The target is a secreted protein from Actinomycetes.

Target sequence: MRLPIGTYAVDTRSGRVGRVMGHEGPYVQLRPYGGGREWDCAPEALRTATSAERLRAATAYANARSRGEVP

Starting minibinder: MDIDDLTFTEDPIPFTDAELDRYIRESGDPYTRSLLEQIRANAREARAAGAARYLLRVLDTEEGRFLPFLLELDGDRISLRVPL

The two are predicted to dock like this:
Amino acid sequence: MRLPIGTYAVDTRSGRVGRVMGHEGPYVQLRPYGGGREWDCAPEALRTATSAERLRAATAYANARSRGEVP
Amino acid sequence: MDIDDLTFTEDPIPFTDAELDRYIRESGDPYTRSLLEQIRANAREARAAGAARYLLRVLDTEEGRFLPFLLELDGDRISLRVPL
Repeated sequence: MRLPIGTYAVDTRSGRVGRVMGHEGPYVQLRPYGGGREWDCAPEALRTATSAERLRAATAYANARSRGEVP
Repeated sequence: MDIDDLTFTEDPIPFTDAELDRYIRESGDPYTRSLLEQIRANAREARAAGAARYLLRVLDTEEGRFLPFLLELDGDRISLRVPL
């Protein structure tokens, strides 16, 4: 079953959290917290992110922004 | 820092009390566990005070500084927003 667009997911190969933005060919497109360049994730590597995992990713983005490392 | 100068994420991160307890119990990552424990403590305080919205200051143990989070309570649900 495909994860719905808007769902937050983990790419289990990299540990990255992203929001599901679309499904093209065999791949799911994920957008990182805060936006930016999307990346492709194989469906078998994808799982739903827990709220704890979302918190960690969101906090990391906020810190990177505070340090001027991202827009 | 004035709360009026803060912008928060649009997509809240939802928790129930049971989920929060479970995530704390199951987290193998001390950093994430610290954030969750602080959120639990602040949610308890906000409920005791009858507040529906509460600006919390969470110590980020890796950065050594406080981050402002917006805590919102809606019945038995907790919603958390992180600063932009």

All structures and effects on binding described here are computed predictions, not measurements.

The Tyr23Gln variant is predicted to bind the target about as well as the starting design. In the binder's first helix, Tyr23 rests against target Thr50 and Ala52, while glutamine reaches only Ala52. Some contacts elsewhere also lapse, at little apparent cost. The starting sequence remains the working design.

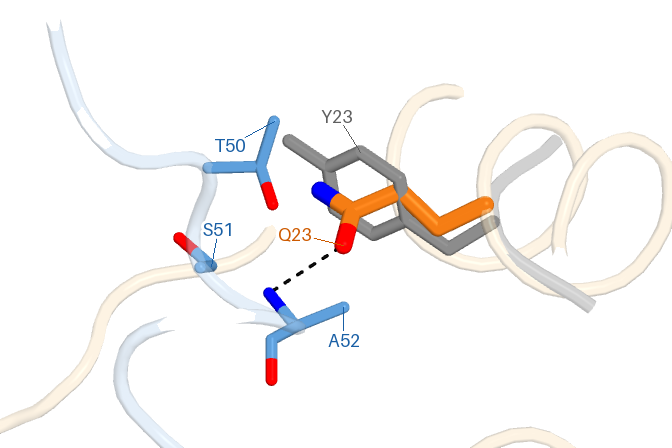
Tyr23Gln beside target Thr50, Ser51 and Ala52, with the old side chain gray, the new one orange and target residues blue. Each close-up shows one of several predicted models, with close polar atoms joined by dashes; only those that persist from model to model count as bonds in the text.

With Ile13Tyr and Asp29Gln introduced, predicted affinity falls sharply, and both are discarded. Binder Ile13, in the first strand, nestles against target Ser51, Arg54 and Leu55, and binder loop residue Asp29 forms a salt bridge with target Arg56. The variant cannot be placed reliably on the target, so crowding by the larger ring and loss of the charge are only possible explanations.

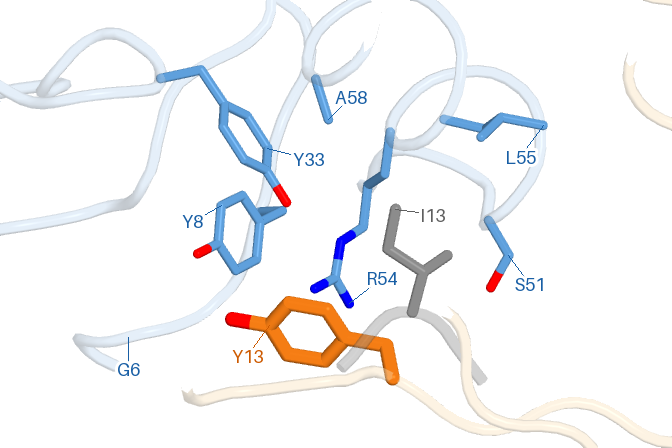
Ile13Tyr laid onto the earlier design's pose, near target residues including Ser51, Arg54 and Leu55.

The Thr9Asp variant brings no predicted gain or loss. Threonine in this binder loop has no lasting contact with the target, whereas aspartate hydrogen-bonds to target Tyr33. An exposed bond may add little when water can serve the same groups. The change is not kept.

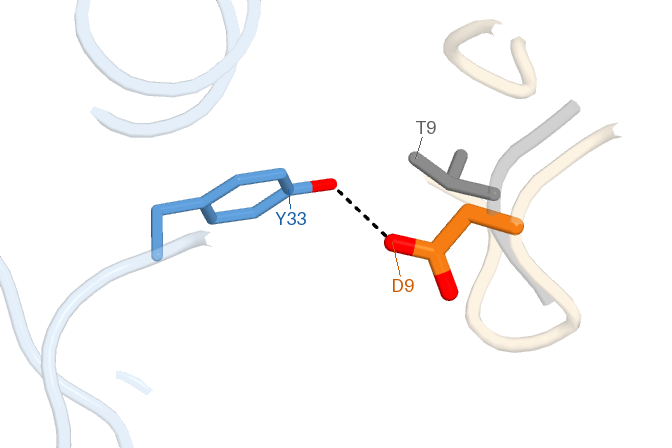
Thr9Asp beside target Tyr33.

The binder is altered by Thr32Val and Pro83Val, and its modelled grip tightens greatly. In the second helix, binder Thr32 hydrogen-bonds to target Arg56; valine, similar in size but nonpolar, lies against that residue instead. Near the binder's end, position 83 gives up a glancing contact with target Ala62.

Around them, binder Glu62 replaces Asp29 as the salt-bridge partner of target Arg56. Target Thr59 gains a hydrogen bond from binder Tyr31 and contact with binder Leu67, while losing binder Leu35. Valine may suit the arginine's hydrocarbon stem, but neither change is tested alone. Both enter the working design.

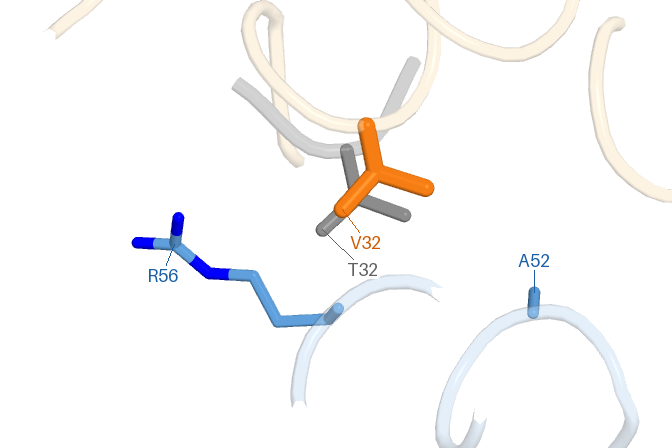
Thr32Val beside target Ala52 and Arg56.

The Tyr23Asn and Glu62Asp variant is expected to bind worse and is set aside. Asparagine loses the tyrosine's contact with target Thr50 and only grazes Ala52. At binder loop position 62, aspartate keeps the charge but seems too short to reach target Arg56, which pairs with binder Asp29 again. Glutamine was tolerated at position 23, which casts suspicion on the shortened acid without proving it responsible.

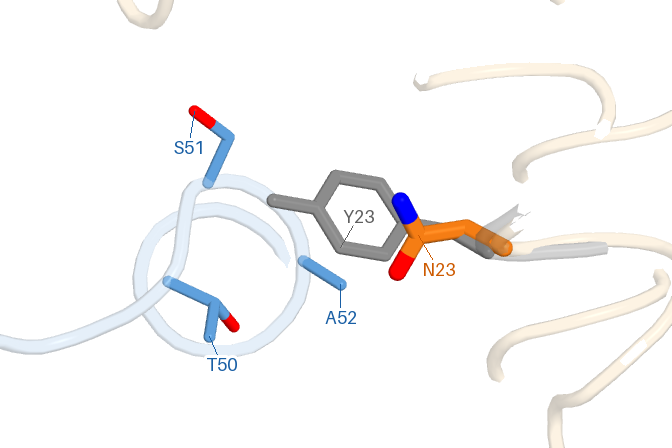
Tyr23Asn beside target Thr50, Ser51 and Ala52.

With Leu35Gly and Glu63Leu introduced, computed affinity drops steeply, and neither is retained. Binder Leu35, in the second helix, covers target Leu55, while binder loop residue Glu63 lies against target Asn63 and pairs with Arg67. No dependable bound arrangement emerges for the variant. Glycine removes a hydrophobic side chain and tends to destabilize helices, and leucine cannot form a salt bridge, so either could contribute.

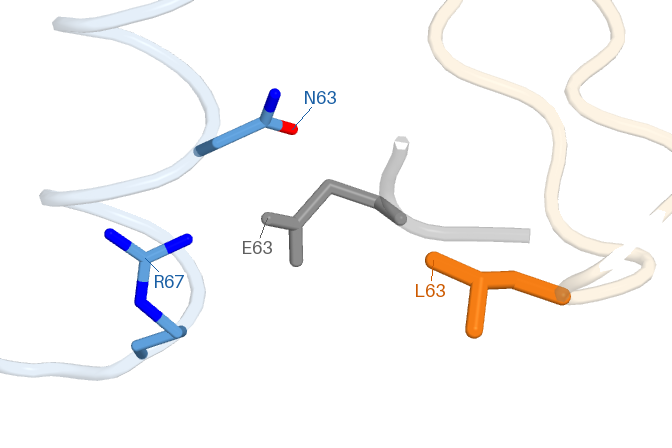
Glu63Leu laid onto the earlier design's pose, beside target Asn63 and Arg67.

The Glu37Arg variant neither gains nor loses in predicted binding. Neither side chain at this second-helix position engages the target steadily, which probably explains why reversing the charge is tolerated. Binder Asp11 picks up a backbone hydrogen bond to target Arg54, without evident benefit. The working design keeps Glu37.

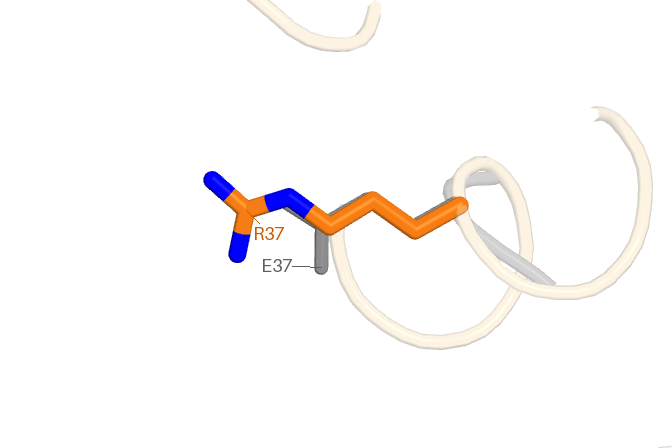
Glu37Arg, with no target residue close enough to draw.

The binder is altered by Asp74Glu, and its predicted hold stays about as it was. The change lengthens an acid in the third strand that has no stable target partner before or after. It is not carried forward.

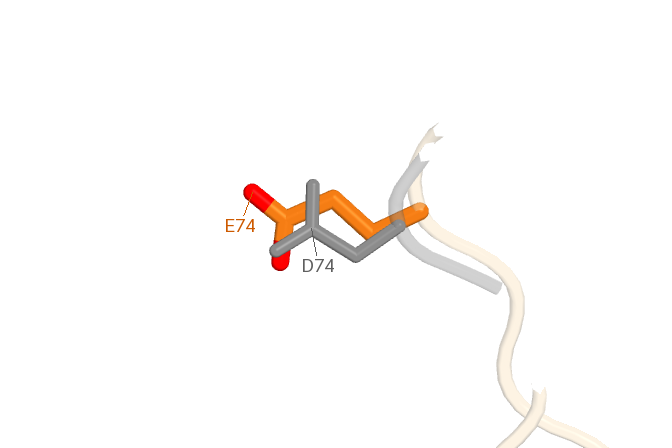
Asp74Glu, with no target residue near enough to show.

The Leu35Ser variant is predicted to bind worse and is rejected. Leucine sits against target Leu55, which the small, polar serine scarcely reaches. A new contact between binder Phe69 and target Thr59 does not make up the difference. This single change suggests that target Leu55 needs substantial nonpolar cover from position 35.

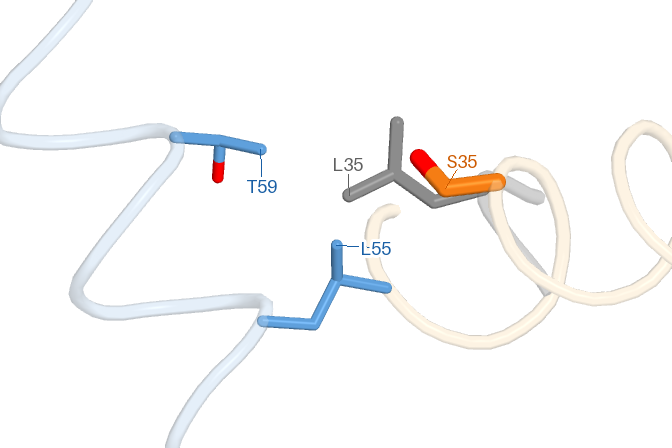
Leu35Ser beside target Leu55 and Thr59.

With Phe15Val introduced, modelled affinity falls. The phenylalanine in the binder's first strand lies against target Ser51, while the shorter valine only brushes it. The preceding binder loop gains contacts with target Tyr33, Arg54 and Tyr61, but these apparently cannot replace the ring's broad surface. Phe15 stays.

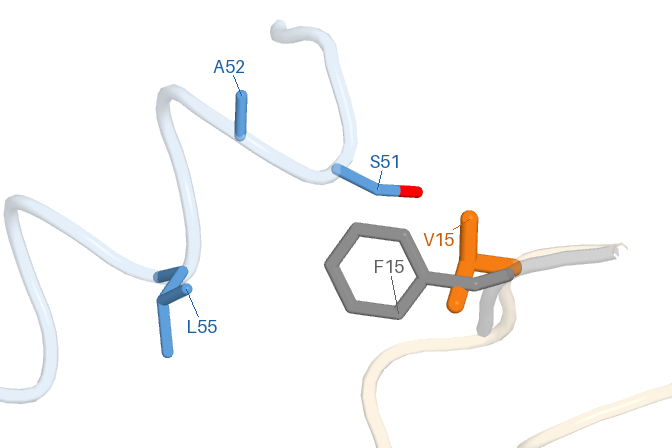
Phe15Val beside target Ser51, Ala52 and Leu55.

The Pro68Tyr variant is a keeper, predicted to bind better. Neither residue at this third-strand position makes steady target contact, so the benefit looks indirect. Proline lacks a backbone NH and often fits strands poorly, and replacing it may let the sheet settle. Neighboring binder Phe69 now meets target Thr59, binder Asp11 gains a backbone hydrogen bond to target Arg54, and binder Asp29 pairs again with target Arg56, though binder Val82 leaves target Ala58. This becomes the working design.

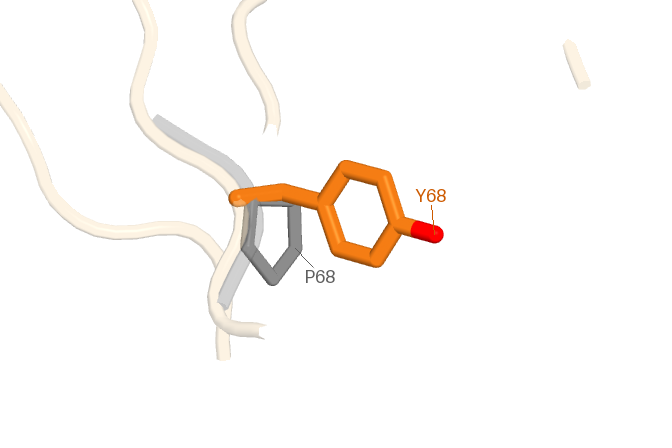
Pro68Tyr, with no target residue close enough to draw.

The binder is altered by Glu10Tyr and Leu35Met, and its computed grip loosens greatly. Tyrosine forfeits the salt bridge from binder loop residue Glu10 to target Arg31, and adjacent binder Asp11 loses its backbone bond to target Arg54. Methionine retains contact with target Leu55 and adds Thr59. The contacts point toward the lost acid, although a cost from the more flexible methionine cannot be excluded. Neither is kept.

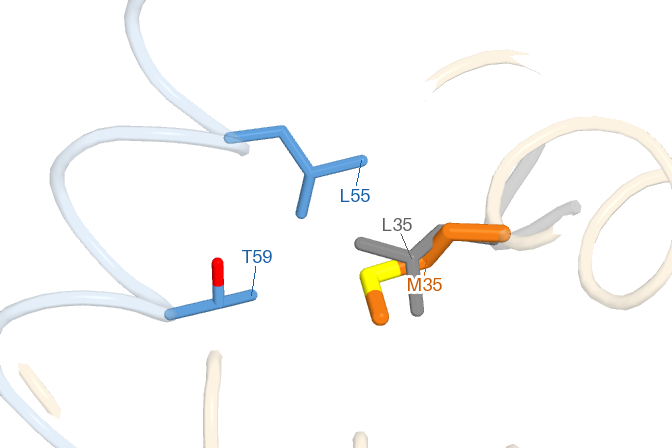
Leu35Met beside target Leu55 and Thr59.

The Phe15Gln and Tyr23Ser variant is expected to bind worse and is dropped. Both aromatic rings give way to smaller polar groups: position 15 now only skims target Ser51, and position 23 loses target Thr50 and Ala52. The result agrees with Phe15Val, though the serine may share the blame.

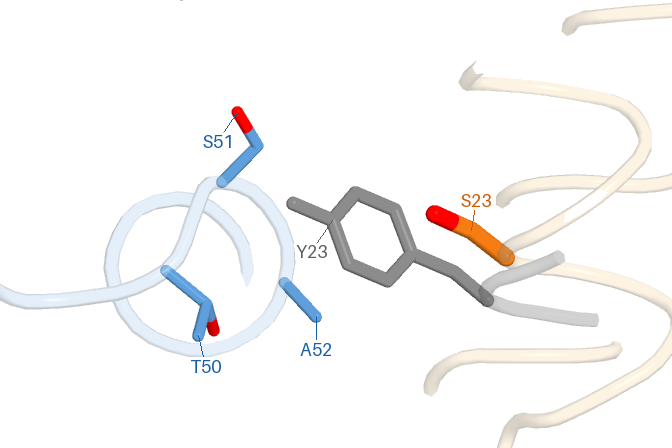
Tyr23Ser beside target Thr50, Ser51 and Ala52.

With Asp11Glu and Glu62Phe introduced, predicted affinity declines. The longer acid at binder position 11 keeps the salt bridge to target Arg19 and the backbone bond to Arg54, but lies against target Tyr8 without the former hydrogen bond. Phenylalanine at position 62 gives up the salt bridge to target Arg56 and finds no steady substitute. Either loss could matter, and the working design is unchanged.

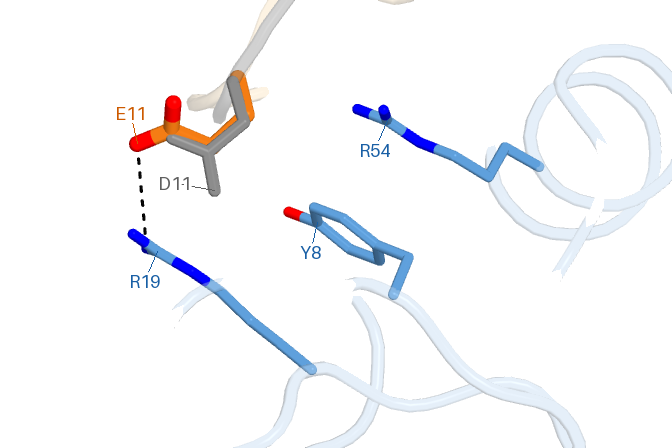
Asp11Glu beside target Tyr8, Arg19 and Arg54.

The Ser27His variant shows no clear gain or loss in modelled binding. Serine in this binder loop has no persistent target contact, and histidine merely grazes target Ala52, probably too lightly to matter. It is not adopted.

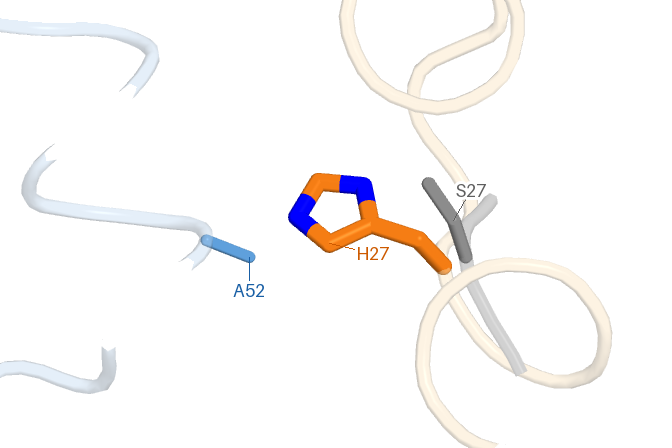
Ser27His beside target Ala52.

The binder is altered by Phe69Trp, and its predicted hold weakens. From the third strand, phenylalanine spans target Leu55 and Thr59, whereas tryptophan keeps only Leu55. Binder Tyr31 also loses its hydrogen bond to target Thr59, and binder Ile39 replaces Leu35 against target Leu55. The larger ring appears to disturb a closely fitted cluster, and Phe69 is retained.

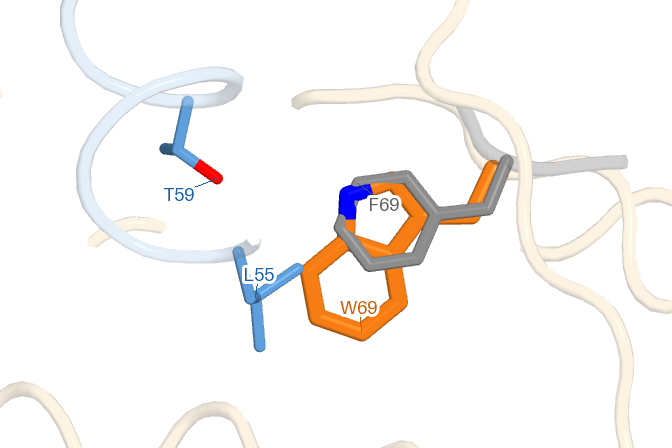
Phe69Trp beside target Leu55 and Thr59.

The best design overall carries Thr32Val, Pro68Tyr and Pro83Val. It is predicted to bind far better than the start, with a confidently modelled interface.

Final sequence: MDIDDLTFTEDPIPFTDAELDRYIRESGDPYVRSLLEQIRANAREARAAGAARYLLRVLDTEEGRFLYFLLELDGDRISLRVVL

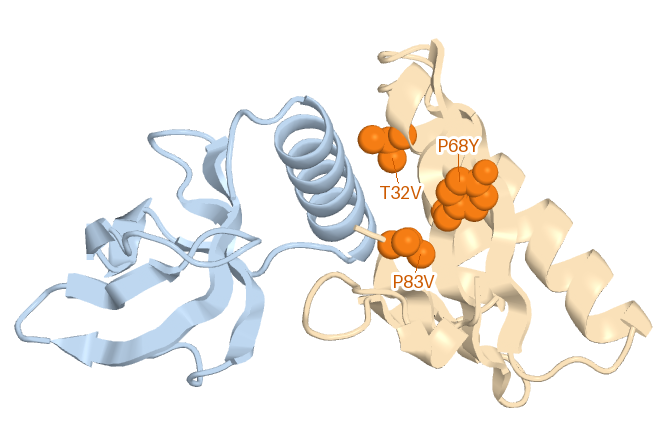
The whole final complex, with the target pale blue, the binder pale orange and side chains that differ from the start as orange spheres.

The predictions favor a binder that covers the target's helix from Ser51 to Thr59 with well-fitted nonpolar side chains. Binder Ile13, Leu35, Leu36 and Phe69 surround target Leu55, binder Phe15 covers target Ser51, and binder Tyr31 and Val32 lie against target Arg56. Single changes support leucine over serine at position 35, and phenylalanine over valine at 15 and over tryptophan at 69. Valines at 32 and 83 are favored as a pair, and tyrosine is preferred to proline at 68, apparently for support behind the interface.

Around this core, the predictions favor acids facing the target's arginines: binder Glu10 to target Arg31, Asp11 to Arg19, Asp29 and Glu62 to Arg56, and Glu63 to Arg67. Every variant that alters one of these acids fares worse, although each also carries a second change. It therefore seems safest to preserve their charge and length, and to avoid shrinking or enlarging the core side chains. The single changes tried at binder positions 9, 23, 27, 37 and 74 make little predicted difference.